The target is a DUF1934 domain-containing protein from Eubacteriales, possibly a single domain of it.

Target sequence: MDERVFVSIKGLHFASGVQDSDSDGSEDEEVIETVNTGRYKRSGENEYIKYSDMIDGEDKPCSNLIKITTDGTVEITKKGYVTTHFSFVPGERTTTYYETPYGGIYLGINSKNIVIERSDERIYAGIEYTLELNHEIISESSVEIEISSKKNFKLEN

Starting nanobody, numbered sequentially along the chain: QVQLVQSGGGLVQAGGSLRLSCAASVRNLAIYQMGWYRQAPGKQRELVADINILGNTKYADSGKGRFTISRDNAKNTVYLQMNRLKPEDTAVYYCHARGIGLFDLEAWGQGTQVTVSS

Backbone model:
Amino acid sequence: MDERVFVSIKGLHFASGVQDSDSDGSEDEEVIETVNTGRYKRSGENEYIKYSDMIDGEDKPCSNLIKITTDGTVEITKKGYVTTHFSFVPGERTTTYYETPYGGIYLGINSKNIVIERSDERIYAGIEYTLELNHEIISESSVEIEISSKKNFKLEN
Amino acid sequence: QVQLVQSGGGLVQAGGSLRLSCAASVRNLAIYQMGWYRQAPGKQRELVADINILGNTKYADSGKGRFTISRDNAKNTVYLQMNRLKPEDTAVYYCHARGIGLFDLEAWGQGTQVTVSS
């Protein structure tokens, strides 16, 4: 992996439960697809990817750090107006304190499936997880993270 | 993207009441923190009321005791009930949503004018 990378993120974020109204093609409004440039670094057994993006209505970019460990843990730290930390551990539930300007919320994160694939110029992480509030599942979500060398973009993959 | 469609503004005499509505184009509002902001001519946009995903509310001093924020997650709608309105409440009111979680889902409504005449 080169130090300079593209970071592609595709996410689905939807609530669980009986709110299955027929949205008629508005499902894409809760699908997130982004591509950013970033920096890749391996340090010991850990891989680190740092990138910045802009949040609508903010004056400064949000700094993001993705940490991938050899045991399959994926950690995402977002530093913007507040700092949040999401930890995805295979087969385990984790908890994060999600800050807002008017108070915080304790969220449970249950990682249902984590797939990590590596090649010389690409890292893929696919995560299926749930969010929990007050011991109830409030969201079923997935994220696909793809990191590829910026100067060696490959079309066959 | 999340879209917020506002309704319920208009002209009212001092001492009157208005209810603002904000409908969100989402599957479930329960994962969104919601708020109302306002901007008077020549002033910066300021928070009026906020409600988190647990239903906890906060109010700016200017509307405390007169304004009530509420949410109906089944209808994907948030409301601002404004009572005992004063001319100084005249402003454009904006609905705001911020999704919780890994993704930075944020949206603003189009704004609705509230005008309070003496």

All structures and binding effects described here are computed, not measured.

The first variant, D104P with E106S in CDR3, is predicted to bind better and becomes the running best. The binder's Asp104 had a salt bridge to target Lys78 but sat near Asp53, while its Glu106 faced target Glu58. Now Pro104 rests against target Tyr81 and Ser106 hydrogen-bonds to Glu58. Relief of like-charge repulsion probably outweighs the lost salt bridge.

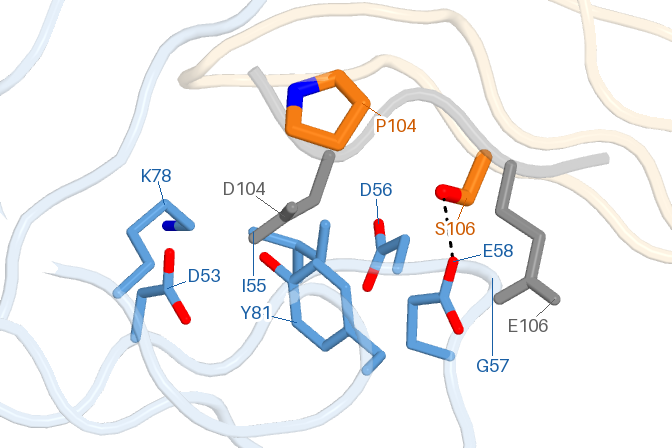
D104P and E106S near target Asp53, Glu58, Lys78 and Tyr81, with old side chains gray, new ones orange and target residues blue. Here and below, any dashes link polar atoms that lie close in one sampled model; the text goes by what most predictions agree on, which may be fewer bonds.

G101N with L105T, also in CDR3, is predicted to weaken binding. Both new side chains hydrogen-bond to target Glu30, but the binder's Arg27 and Tyr32 lose their bonds to it, so the loop may merely be displacing existing partners. Gly101's backbone bond to target Tyr98 also goes.

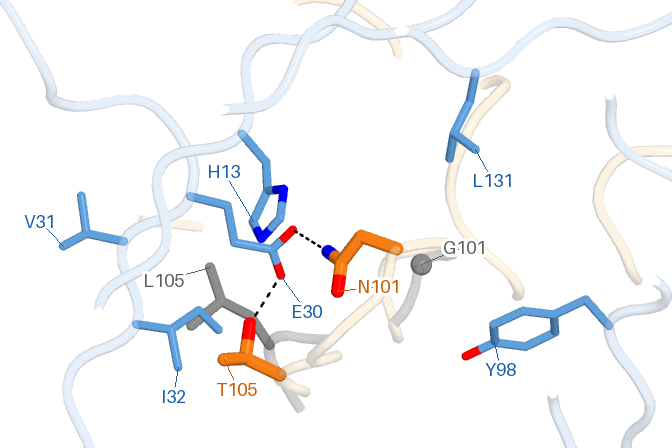
G101N and L105T with target His13, Glu30, Ile32 and Tyr98.

L102I with L105Y comes out behind in the prediction. The binder's Leu102 nestles among target Ile76, Lys78, Phe86 and Phe88, whereas isoleucine keeps only Ile76 and Phe86, suggesting that shape matters in this hydrophobic pocket. Tyr105 holds target Ile32 but gives up Glu30 and Val31.

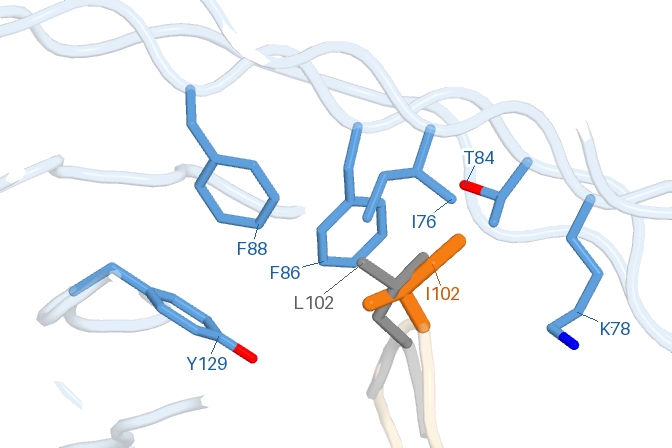
L102I with target Ile76, Lys78, Phe86 and Phe88.

With Q33V in CDR1, plus G101D and F103V, predicted affinity is lower. The pose shifts, and the small Val103 meets target Ile32 in place of Ile9, Ile76 and Val143, perhaps underfilling the site. Asp101 trades the backbone bond to target Tyr98 for a hydrogen bond to His13. Val33, like the glutamine, only grazes the target.

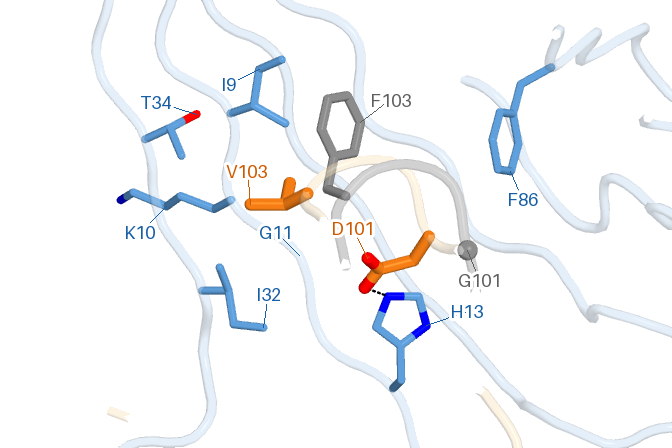
F103V and G101D with target Ile9, His13 and Ile32.

The CDR1 pair I31L and Y32H is predicted to bind worse. Leu31 adds target Ala15 to its contact with Ile138, and His32 preserves the hydrogen bond to Glu30. Elsewhere some contacts form and others break, leaving no clear explanation.

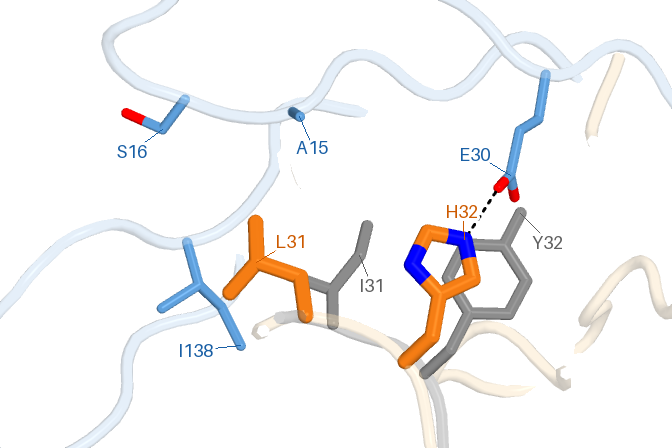
I31L and Y32H with target Ala15, Glu30 and Ile138.

Combining Q33S, N52Y in CDR2 and A107S in CDR3 is predicted to weaken binding. All three positions were marginal to the interface. Tyr52 now reaches target Tyr102, but neither serine finds a stable partner, and the salt bridge from binder Arg98 to target Glu58 disappears. No single mutation can be blamed.

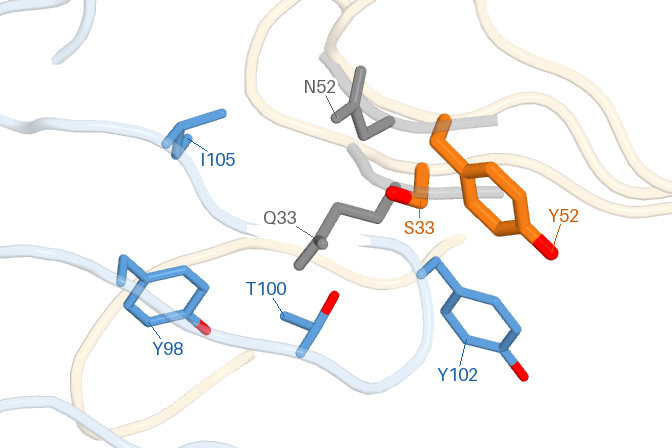
Q33S and N52Y with target Tyr98, Thr100, Tyr102 and Ile105.

For Y32F, I100T and L105N together, predicted affinity is far lower. The complex cannot be modelled reliably, so the new contacts are unknown. The binder's Ile100 had lain against target Tyr98 and Leu107, and its Leu105 against Val31 and Ile32. Making both polar plausibly removes too much hydrophobic surface from CDR3.

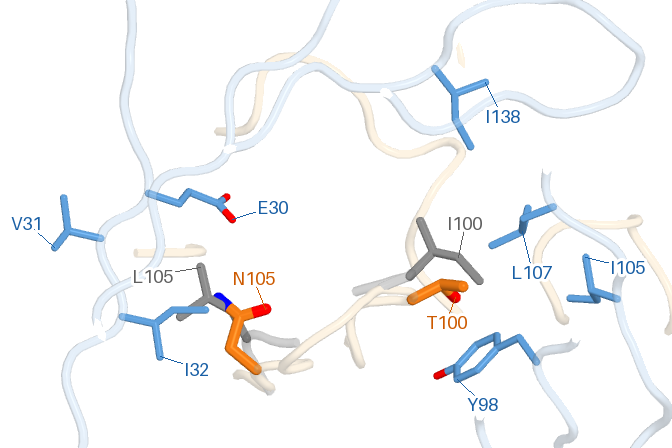
I100T and L105N with target Val31, Ile32, Tyr98 and Leu107.

Y32F with R98L in CDR3 comes out ahead in the prediction, and both mutations are carried forward. Phe32 cannot hydrogen-bond to target Glu30, and Leu98 abandons arginine's salt bridge to Glu58, settling instead against target Tyr81, Thr100 and Tyr102. The binder's Tyr37, Lys58 and His96 also engage Tyr102. Burying this aromatic patch seems worth more than the polar links surrendered.

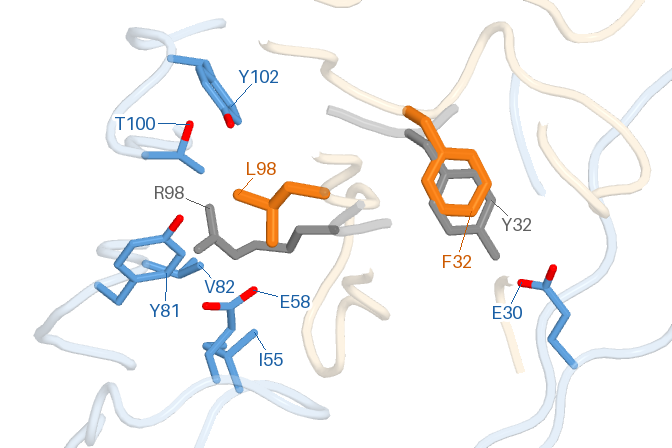
R98L and Y32F with target Glu30, Glu58, Tyr81, Thr100 and Tyr102.

Q33G with S106G leaves predicted affinity about the same, and the running best stands. The binder's Gln33 had come to hydrogen-bond with target Thr100 and lean on Tyr102, and glycine loses nearly all of this. Gly106, replacing a serine by now only loosely engaged, makes a main-chain hydrogen bond with target Asp56. The two effects may cancel.

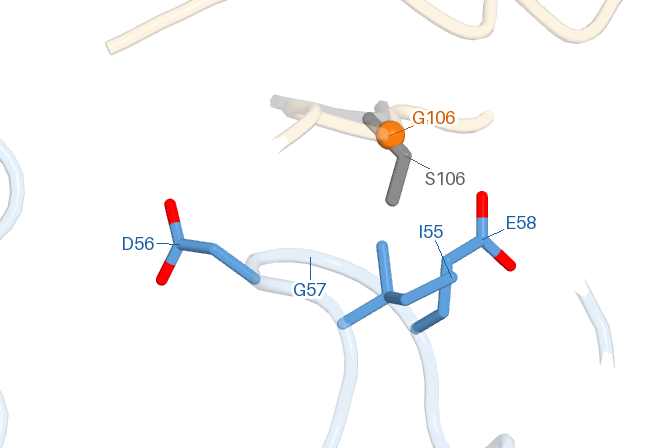
S106G with target Ile55, Asp56, Gly57 and Glu58.

L98V with G99D is predicted to bind much worse. The shorter Val98 keeps target Tyr102 but no longer reaches Tyr81 or Thr100. Asp99, like the glycine, only brushes target Tyr98, so it brings a charge with no evident partner and may restrict the CDR3 backbone.

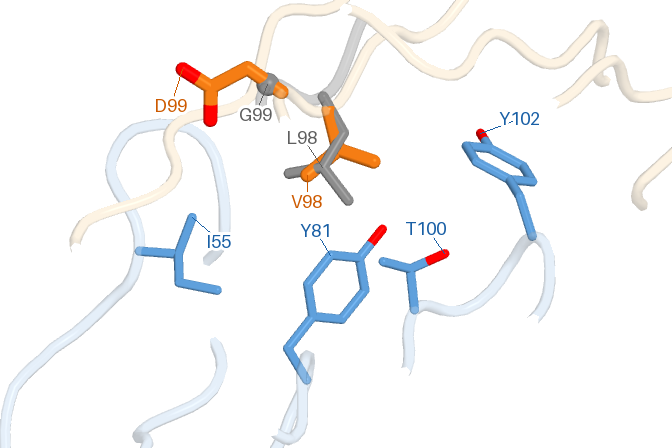
L98V and G99D with target Tyr81, Thr100 and Tyr102.

D50R in CDR2, together with G101F and L102Y, falls far behind in the prediction. Arg50 hydrogen-bonds to the backbone of target Tyr102, while binder Lys58 loses that same bond. Phe101 covers target His13 and Ile32 but forfeits its backbone bond to Tyr98. The binder's new Tyr102 reaches target Ile9 and Val143 and leaves Phe88. The added rings may crowd the site despite their new contacts.

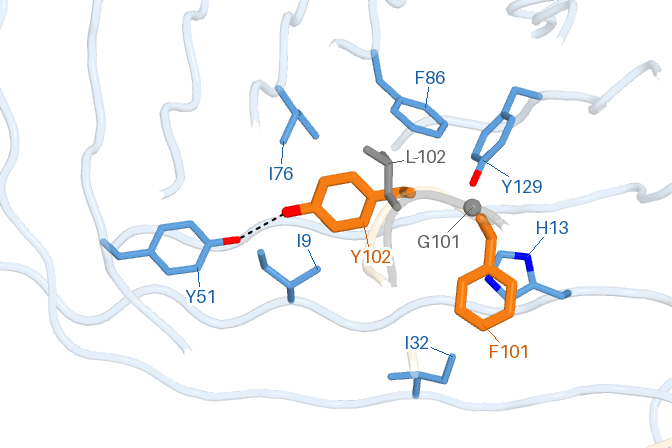
L102Y and G101F with target Ile9, His13, Ile32, Ile76 and Phe86.

Predicted affinity is lower for K58F in CDR2 with L98M. Phe58 cannot replace lysine's hydrogen bond to the backbone of target Tyr102 and makes no lasting contact. Met98 retains target Tyr81 and Thr100 but misses Tyr102, as does binder Tyr37. A looser grip on that tyrosine is the likely cost.

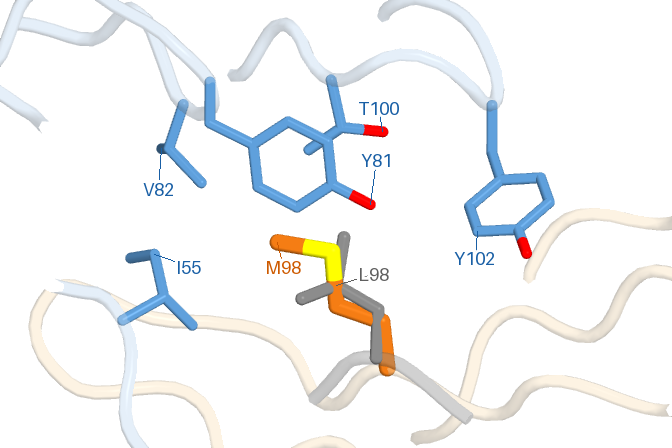
L98M with target Tyr81, Thr100 and Tyr102.

L98R with S106G is predicted to weaken binding greatly. Arg98 regains the salt bridge to target Glu58 and bonds to the backbone of Asp56, but leaves Thr100 and Tyr102, and the binder's Tyr37 and Lys58 release Tyr102 too. Gly106 hardly engages. Since S106G appeared in a neutral variant, arginine is the stronger suspect.

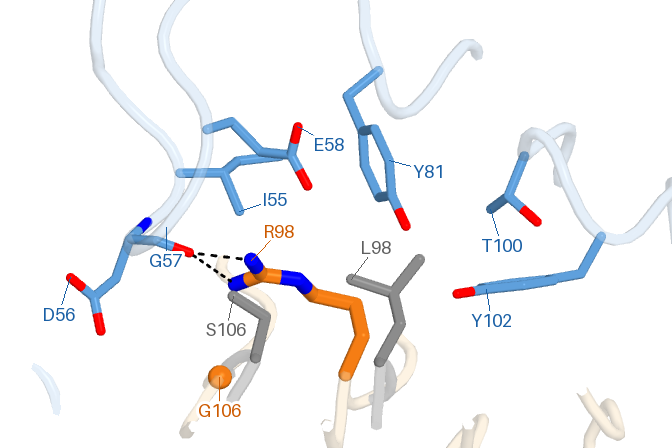
L98R and S106G with target Asp56, Glu58, Tyr81, Thr100 and Tyr102.

The CDR3 mutations H96W and L105K give a much lower predicted affinity. Trp96 still touches target Tyr102 but lacks histidine's hydrogen bond to it. Lys105 stays by target Ile32, reaches Asp56 and bonds to the backbone of Val31. Meanwhile binder Leu98 loses target Tyr81 and binder Ile100 loses Leu107, suggesting that the loop sits less snugly.

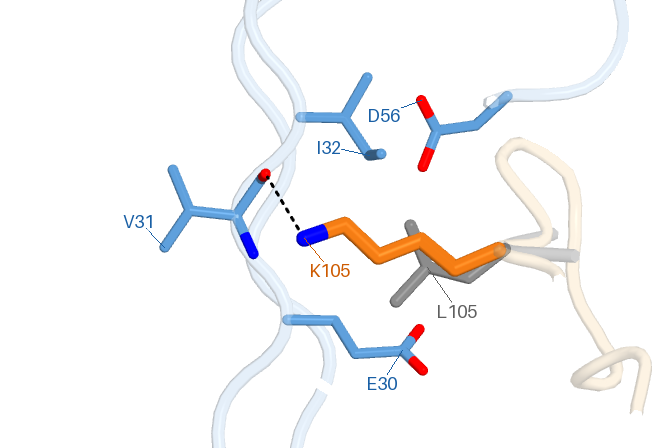
L105K with target Glu30, Val31, Ile32 and Asp56.

L54W in CDR2 with L102Y is predicted to bind far worse. Trp54 touches the same target residues as leucine, Ile105 and Leu133. The binder's Tyr102 again exchanges target Phe88 for Ile9 and Val143, the pose moves, and binder Leu105 comes off Glu30 and Ile32. Tyrosine may be too bulky or polar for the pocket, though it is never tested alone.

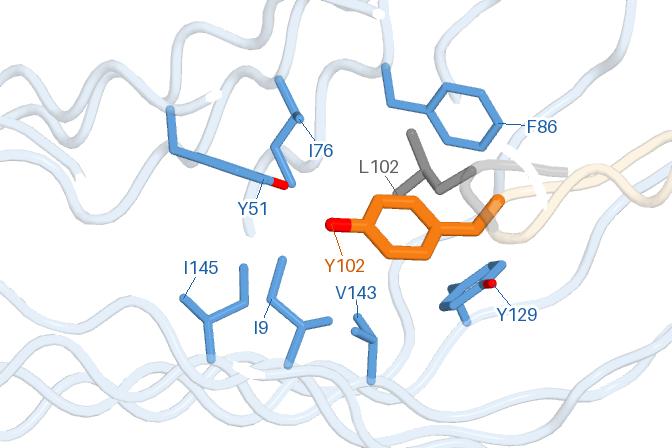
L102Y with target Ile9, Ile76, Phe86 and Val143.

Q33I, L54S and F103L together are predicted to strengthen binding, giving a new running best. Ile33 gives up glutamine's hydrogen bond but spans target Thr100, Tyr102 and Ile105, a largely nonpolar surface that should suit it. Ser54 all but withdraws from target Ile105 and Leu133. Leu103 keeps target Ile9 and Ile32, swapping Val143 for Lys10. The binder's Asn28 also gains target Phe14 and a bond to the backbone of Ile138. The credit cannot be divided among the mutations.

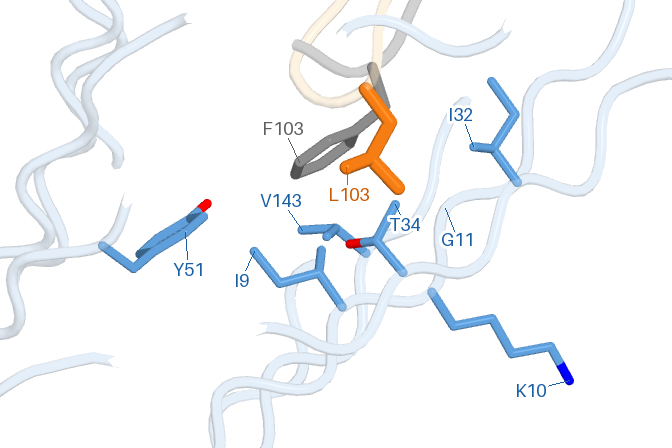
F103L with target Ile9, Lys10, Ile32 and Val143.

R27G in CDR1 with S106Y comes out far behind in the prediction. Gly27 loses arginine's salt bridge to target Asp28 and the backbone bond to Glu30, and neighbouring Asn28 lets go of target Phe14, Ala15 and Ile138. Tyr106 lies against target Ile55 and Tyr81, sacrificing serine's hydrogen bonds to Asp56 and Glu58. Both acidic loops lose polar anchors, which probably explains the drop.

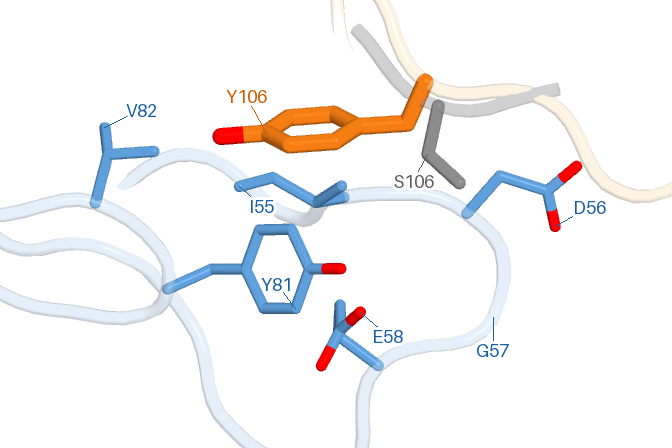
S106Y with target Ile55, Asp56, Glu58 and Tyr81.

The best design overall carries Y32F, Q33I, L54S, R98L, F103L, D104P and E106S. It is predicted to bind far better than the starting nanobody, with a confidently modelled interface.

Final sequence: QVQLVQSGGGLVQAGGSLRLSCAASVRNLAIFIMGWYRQAPGKQRELVADINISGNTKYADSGKGRFTISRDNAKNTVYLQMNRLKPEDTAVYYCHALGIGLLPLSAWGQGTQVTVSS

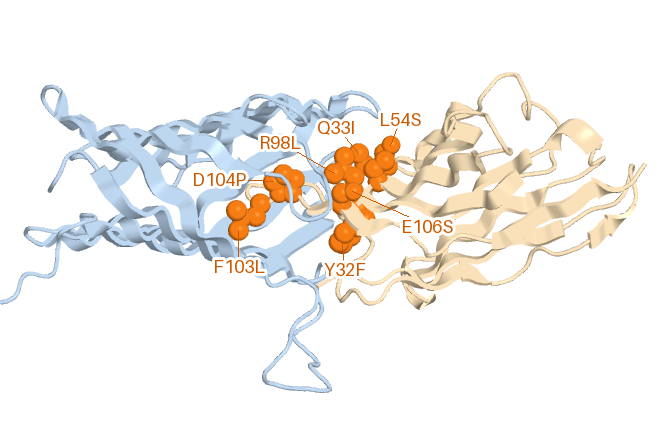
The final complex, target pale blue and binder pale orange, with side chains that differ from the start as orange spheres.

Against this target, the predictions favor a closely fitted hydrophobic CDR3, though every variant changes several residues, so individual preferences are inferred. The binder's Leu98 covers target Tyr81, Thr100 and Tyr102, and Ile100 meets Tyr98 and Leu107. Its Leu102 fills the pocket of Ile76, Phe86, Phe88 and Val143, while Leu103 and Leu105 gather around Ile9 and Ile32. Glycine at binder position 101 supports the backbone bond to target Tyr98.

Target Tyr102 is the other focus, enclosed by the binder's Ile33, Tyr37, Leu47 and Asp50, with hydrogen bonds from Tyr37, Lys58 and His96. Along the target's acidic loops, the predictions favor arginine at binder position 27 and small, uncharged residues at 104 and 106.

They disfavor acids facing target Asp53 and Glu58, side chains at binder position 101, and polar replacements at 100 and 105. Swapping the leucines at 98 and 102, even for other hydrophobic residues, also accompanies weaker predicted binding. A new hydrogen bond or salt bridge seldom appears to repay the loss of well-fitted hydrophobic contact.